The starting design is a 69-residue minibinder against an Immunity protein 63 domain-containing protein from Actinomycetes. Its first helix supplies most of the interface, and its second adds contacts alongside. All structures and changes in binding described here are predictions, not measurements.

Target sequence: MMTGFVDEIEATIGRILSDRGLVLIETFDGSDSGGRKLNVAYFANSECKIQIYYWAREAETNCMIGLPDAPNEFGLLSKSKKWQFLTRFVKKPDLPLAEIAEQARLELVSFANPLEWVGDRIDRFYDVALAGMKKRYGG

Starting binder: MSPEIRKFEGIELMVIREFAYNDLFEQHGDEEGDDTDPKIVDEKYNKIYQEYKKDADEFIEKLVREAQQ

Modelled complex:
Amino acid sequence: MMTGFVDEIEATIGRILSDRGLVLIETFDGSDSGGRKLNVAYFANSECKIQIYYWAREAETNCMIGLPDAPNEFGLLSKSKKWQFLTRFVKKPDLPLAEIAEQARLELVSFANPLEWVGDRIDRFYDVALAGMKKRYGG
Amino acid sequence: MSPEIRKFEGIELMVIREFAYNDLFEQHGDEEGDDTDPKIVDEKYNKIYQEYKKDADEFIEKLVREAQQ
Repeated sequence: MMTGFVDEIEATIGRILSDRGLVLIETFDGSDSGGRKLNVAYFANSECKIQIYYWAREAETNCMIGLPDAPNEFGLLSKSKKWQFLTRFVKKPDLPLAEIAEQARLELVSFANPLEWVGDRIDRFYDVALAGMKKRYGG
Repeated sequence: MSPEIRKFEGIELMVIREFAYNDLFEQHGDEEGDDTDPKIVDEKYNKIYQEYKKDADEFIEKLVREAQQ
């Protein structure tokens, strides 16, 4: 069993998480339905949950936000309103999607690793995402 | 950085998945409770994703053709 994903998160973006009171509450280290590696770490504070994941099938590292009642599931595949990307409430650029994707690639590769990129997304979008989640889904 | 024609792979597909996911919930609003069948949600997502991926692939193909002229 590898124990490195959570250790890597703490080493890379632990300060960004702890500054927001986000503490680790659960981990999943296993496989998706196709047998490929899936790592998910769930962090929580009094207002929300954040999941940070590595999905080997797609070589994808990203994160999602949910309100405190969100179940600890892999949000991208469960497709529940309870898990949203941090960009859900951010104004979309008026550009072709291919150009947006290329700009995102250039941004991500400018970081030493994908988790630093995830940390940057939390730094930039956490407040907007949390406010949007509360307004749209908080009852 | 100089222009470079690249195949869509990991990072670009991740962006497409994220945009399709956001669009899925923008289109549905809060109606998840009225539709409890996850297969229907998954089908809607996959349709949006495939349309976005098709548009992105067509854009890249156009750029490649124009660069070769």

On binder helix 1, Glu18 sits in a polar site, Phe19 lies against target Lys92, Leu97 and Ile100, and Tyr21 nestles beside the target loop around Lys79. Helix 2 meets that lysine through Asp42 and Tyr45, and target Ala98 through Ala56 and Phe59.

## Step 1: Phe59→Ile

Phe59→Ile is predicted to bind far worse than the start. The phenyl ring covers target Pro96, Ala98 and Glu99, whereas isoleucine reaches only Ala98, and binder Tyr21 also loses some contacts. The shorter side chain probably cannot span this patch, and Phe59 stays.

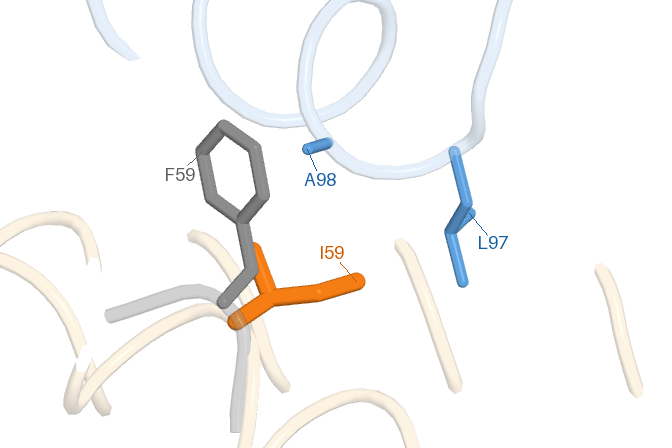
Phe59→Ile near target Leu97 and Ala98, with the old binder laid onto the new pose; the old side chain is gray, the new one orange and target residues blue. In every panel, a dashed line is a polar contact in that particular model; the text counts only contacts that most of the models share.

## Step 2: Tyr45→Phe

With Tyr45→Phe, the ranking is essentially unchanged. Either ring rests against target Lys79, suggesting that the hydroxyl contributes little. The start remains the running best.

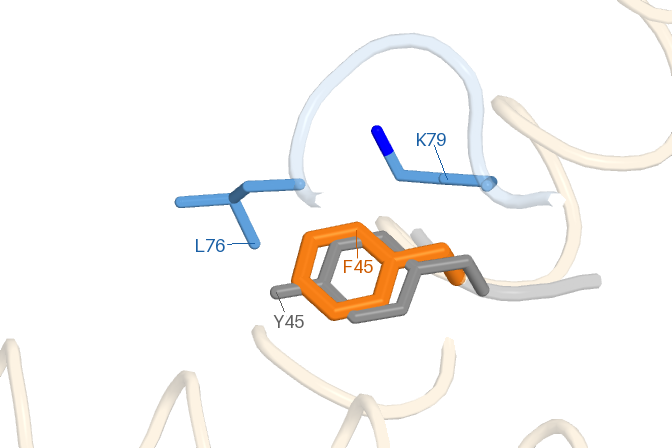
Tyr45→Phe beside target Leu76 and Lys79.

## Step 3: Ile11→Leu and Phe19→Ile

Together, Ile11→Leu and Phe19→Ile are computed to be about neutral. Leu11 keeps the contacts with target Arg105 and Leu108. Ile19 holds target Leu97 but gives up Lys92 and Ile100, while binder Asp23 gains a salt bridge to Lys92 that may offset the loss. Neither mutation is kept.

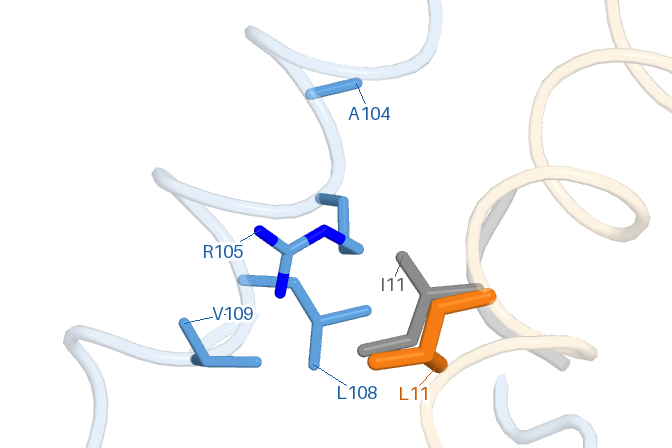
Ile11→Leu among target Ala104, Arg105, Leu108 and Val109.

## Step 4: Tyr45→Asp

Tyr45→Asp ranks far worse and is dropped. A carboxylate might seem a natural partner for target Lys79, but the variant cannot be placed reliably on the target, so there are no contacts to interpret. Since phenylalanine is tolerated, the position plausibly needs a ring against the lysine's hydrocarbon stem.

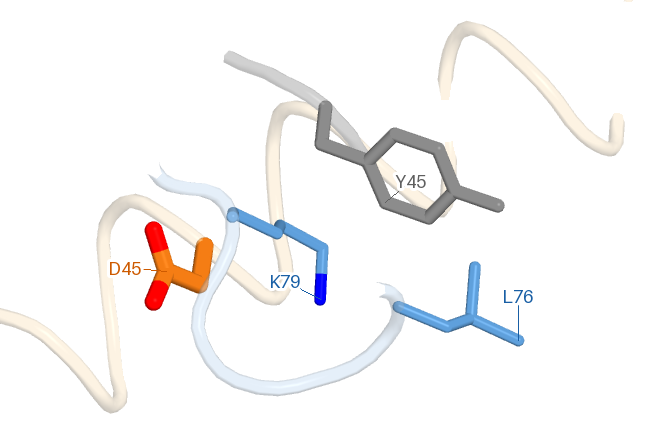
Tyr45→Asp laid onto the earlier design's pose, near target Leu76 and Lys79.

## Step 5: Glu12→Arg and Phe25→Trp

The variant with Glu12→Arg and Phe25→Trp is predicted to bind better and becomes the running best. Glu12 forms a salt bridge with target Arg105 but also sits near the negative Glu102; Arg12 makes no lasting contact. Trp25 keeps phenylalanine's packing partners, target Lys79, Ser80, Lys81 and Gln84. Less charge repulsion or a broader ring could explain the gain, but the two mutations cannot be separated.

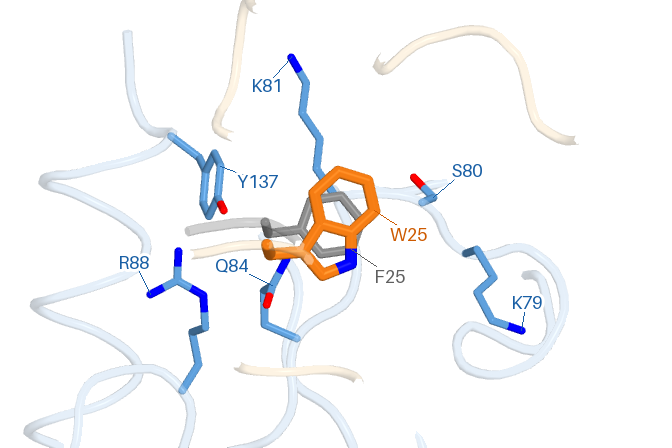
Phe25→Trp with target Lys79, Ser80, Lys81, Gln84, Arg88 and Tyr137.

## Step 6: Ile11→Val and Asn22→Phe

Combining Ile11→Val with Asn22→Phe is computed to be strongly unfavorable. The smaller Val11 no longer reaches target Leu108. Phe22 lies against target Arg88 and Lys92 but cannot replace asparagine's hydrogen bond to Thr87, and binder Glu18 loses its own bond to that threonine. Either mutation could be responsible, and both are discarded.

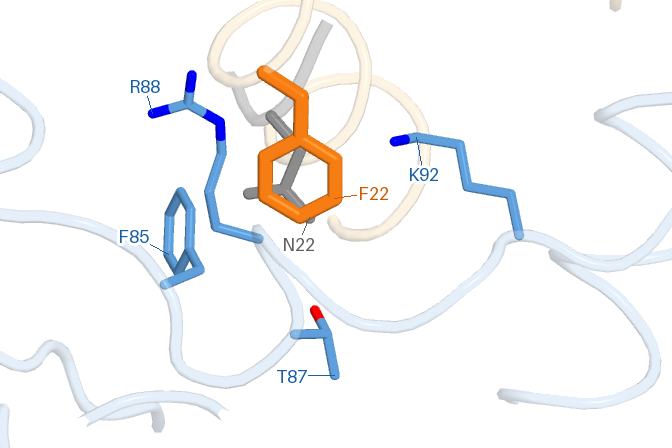
Asn22→Phe near target Phe85, Thr87, Arg88 and Lys92.

## Step 7: Asn22→His and Phe59→Ile

Asn22→His with Phe59→Ile ranks worse than the running best, which stands. His22 trades the hydrogen bond to target Thr87 for one to the Arg88 backbone, and Ile59 again loses target Glu99. Because Phe59→Ile is unfavorable alone, this says little about histidine.

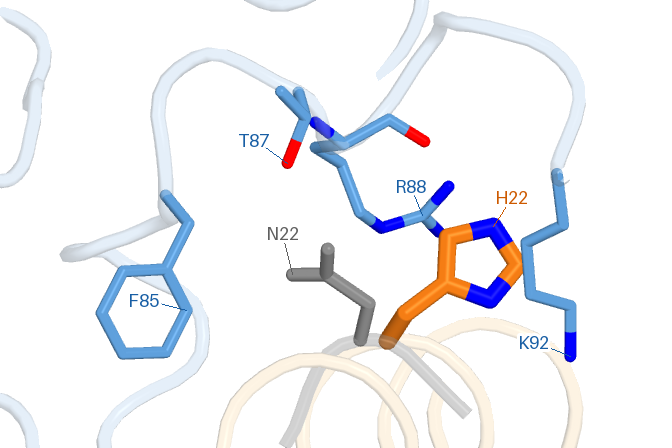
Asn22→His near target Phe85, Thr87, Arg88 and Lys92.

## Step 8: Ala56→Val

Ala56→Val leaves predicted binding about where it is. Alanine only grazes target Ala98, and valine makes fuller contact, but that small addition apparently counts for little. Ala56 stays.

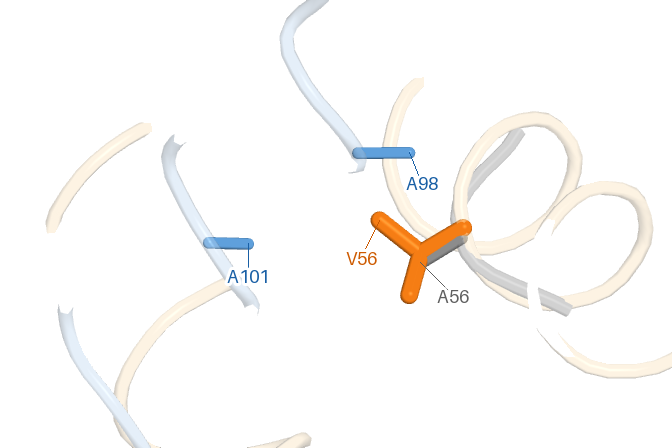
Ala56→Val beside target Ala98 and Ala101.

## Step 9: Tyr21→Ser and Asn22→His

Tyr21→Ser plus Asn22→His is predicted to bind worse. Tyr21 touches target Met64, Leu76, Lys79, Gln84 and Phe85 and hydrogen-bonds to the backbone of Ser80 and Trp83; serine retains only Phe85. His22 again lacks the bond to target Thr87. Emptying the tyrosine's pocket is a likely cost, though it is not isolated here, and neither mutation is kept.

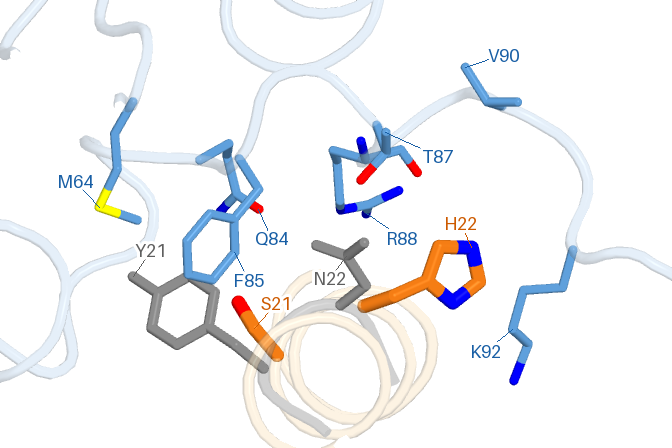
Tyr21→Ser and Asn22→His with target Met64, Gln84, Phe85, Thr87, Arg88, Val90 and Lys92.

## Step 10: Phe59→Arg

Phe59→Arg ranks level with the running best and is not adopted. Arginine preserves the packing against target Ala98 and Glu99 and adds a salt bridge to the latter. Set beside the isoleucine result, this suggests that reach matters more here than aromaticity.

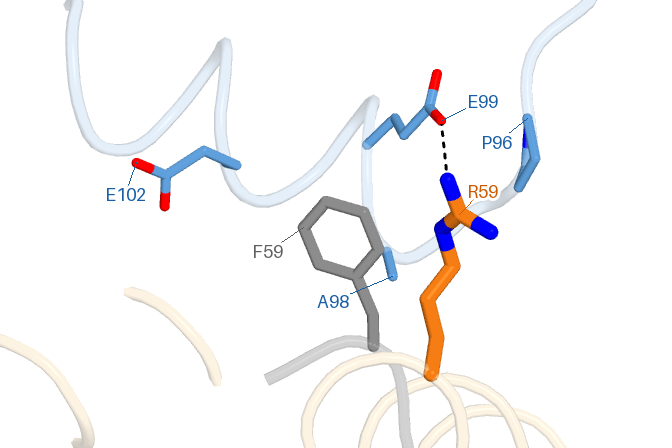
Phe59→Arg near target Pro96, Ala98, Glu99 and Glu102.

## Step 11: Glu32→Ile

Glu32→Ile is computed to be favorable and is carried forward. In this binder loop, glutamate has no stable partner on the target. After the mutation, the backbones of both Ile32 and binder Gly29 hydrogen-bond to target Lys81. The benefit may therefore come from how the loop sits rather than from hydrophobic packing.

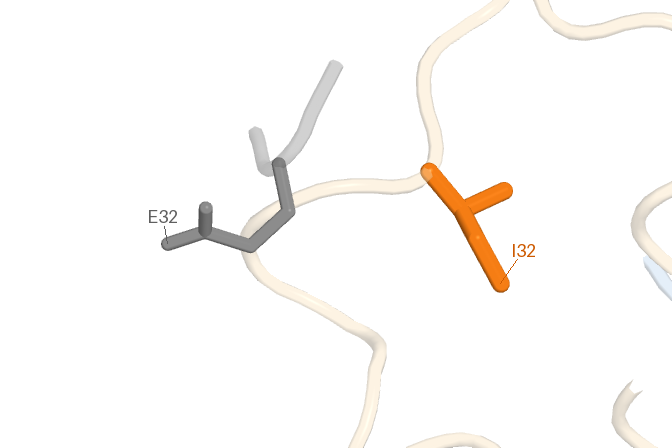
Glu32→Ile with the old binder laid onto the new pose and no target residue close enough to draw.

## Step 12: Asn22→Gln

Asn22→Gln ranks worse, so asparagine stays. Glutamine still hydrogen-bonds to target Thr87 and touches Arg88. Further along the helix, binder Met14 and Val15 lose contacts while Phe8 and Ile11 gain some. These exchanges do not clearly explain the result.

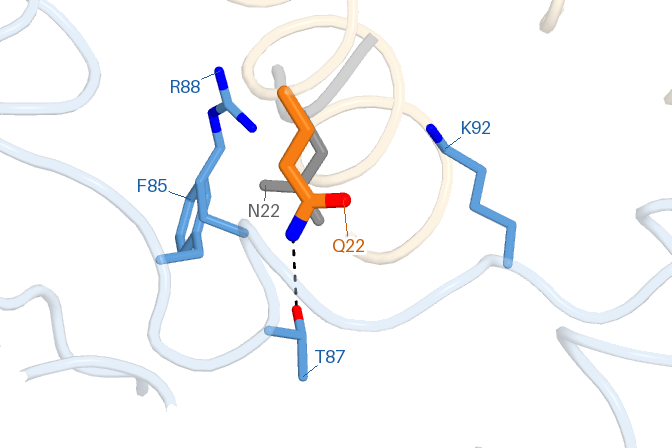
Asn22→Gln near target Phe85, Thr87, Arg88 and Lys92.

## Step 13: Arg12→Leu

With Arg12→Leu, the design is predicted to bind better, giving a new running best. Where arginine finds no regular partner, leucine settles against target Leu97 and Ala101, and neighboring contacts rearrange. A nonpolar side chain probably suits this hydrophobic patch better than a charged one.

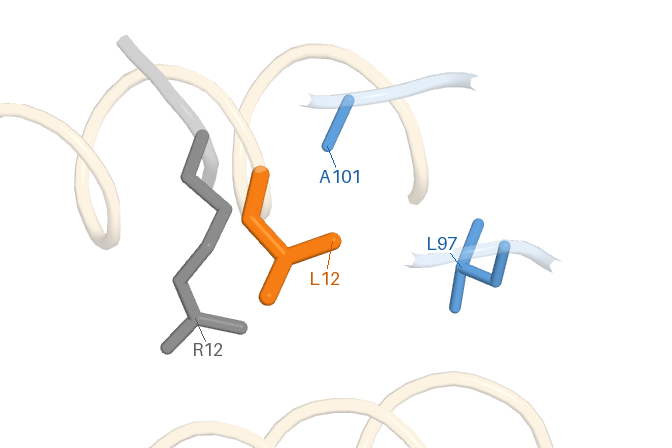
Arg12→Leu beside target Leu97 and Ala101.

## Step 14: Glu18→Tyr and Glu26→Gln

The pair Glu18→Tyr and Glu26→Gln is computed to be unfavorable and is set aside. Tyr18 keeps a hydrogen bond to target Asn62 and adds one to Glu60, but loses the Thr87 bond and the Arg121 salt bridge. Gln26 reduces a salt bridge with target Arg88 to a hydrogen bond. Lost charge pairing is a plausible cause, at either position or both.

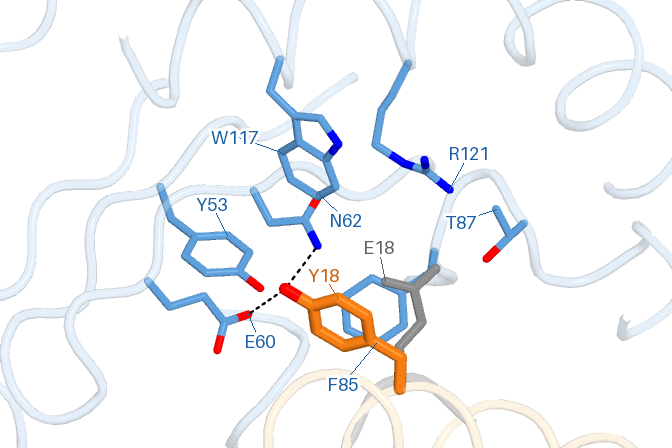
Glu18→Tyr among target Tyr53, Glu60, Asn62, Phe85, Thr87, Trp117 and Arg121.

## Step 15: Asp42→Ala

Asp42→Ala makes no appreciable difference to predicted binding. The salt bridge to target Lys79 disappears, as does binder Val41's contact with that lysine, so both seem dispensable. The running best keeps Asp42.

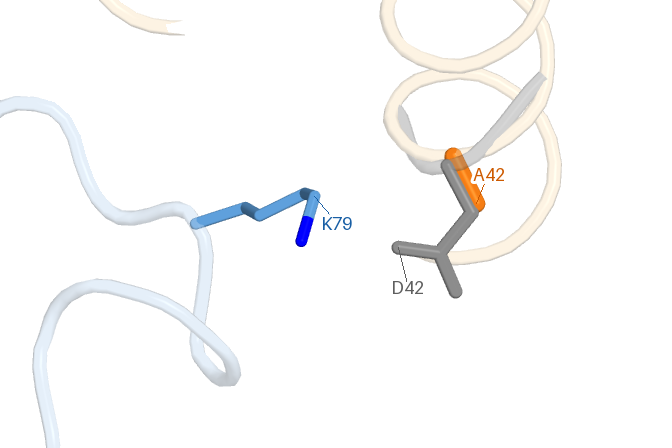
Asp42→Ala beside target Lys79.

## Step 16: Asn22→Gln

Tried with Leu12 now in place, Asn22→Gln is again predicted to bind worse and is not kept. Glutamine retains asparagine's contacts and adds a hydrogen bond to the target Thr87 backbone, while binder Trp25 loses its backbone bond to target Arg88. The extra methylene may subtly disturb how the helix sits.

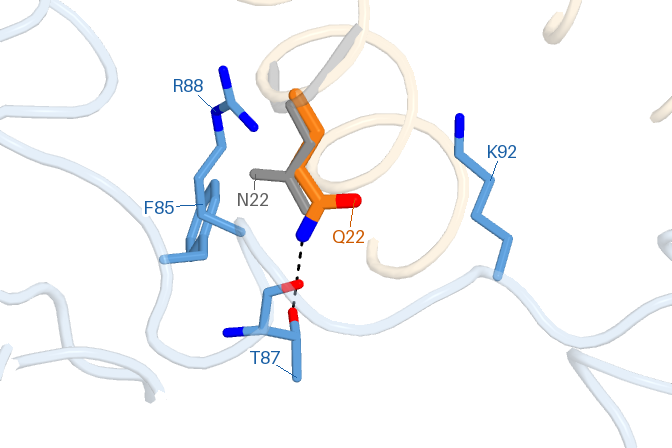
Asn22→Gln with target Phe85, Thr87, Arg88 and Lys92.

## What the predictions favor

The best design overall comes from step 13. It carries Glu12→Leu, Phe25→Trp and Glu32→Ile relative to the start, and is predicted to bind far better.

Final binder: MSPEIRKFEGILLMVIREFAYNDLWEQHGDEIGDDTDPKIVDEKYNKIYQEYKKDADEFIEKLVREAQQ

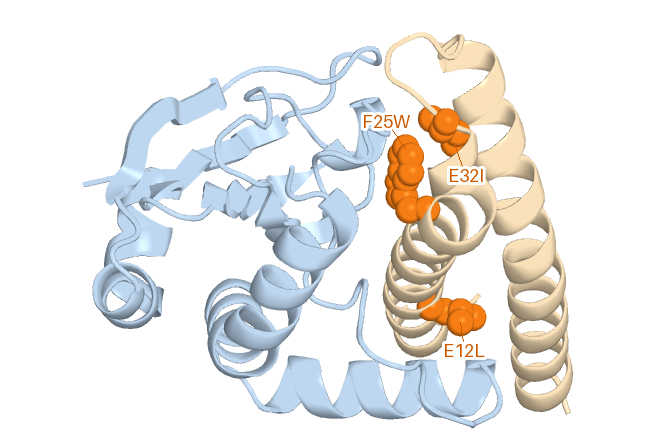
The final complex, with the target pale blue, the binder pale orange and side chains that differ from the start as orange spheres.

The predictions favor a nonpolar binder face against target Leu97 and Ala101, with leucine at position 12, and a long side chain at 59, either phenylalanine or arginine, over target Ala98. Around the target's Lys79 loop they favor aromatic rings: tyrosine or phenylalanine at binder position 45 and, judging only from paired mutations, Tyr21 and Trp25. Isoleucine is preferred to glutamate at 32, apparently for the backbone contacts that come with it.

In the polar center, the predictions favor binder Asn22 against target Thr87, and probably Glu18 and Glu26 opposite target Arg121 and Arg88. Binder positions 42 and 56 tolerate the substitutions tried. The changes to avoid are aspartate at 45, isoleucine at 59, larger replacements for Asn22, and removing the charges at 18 and 26 together.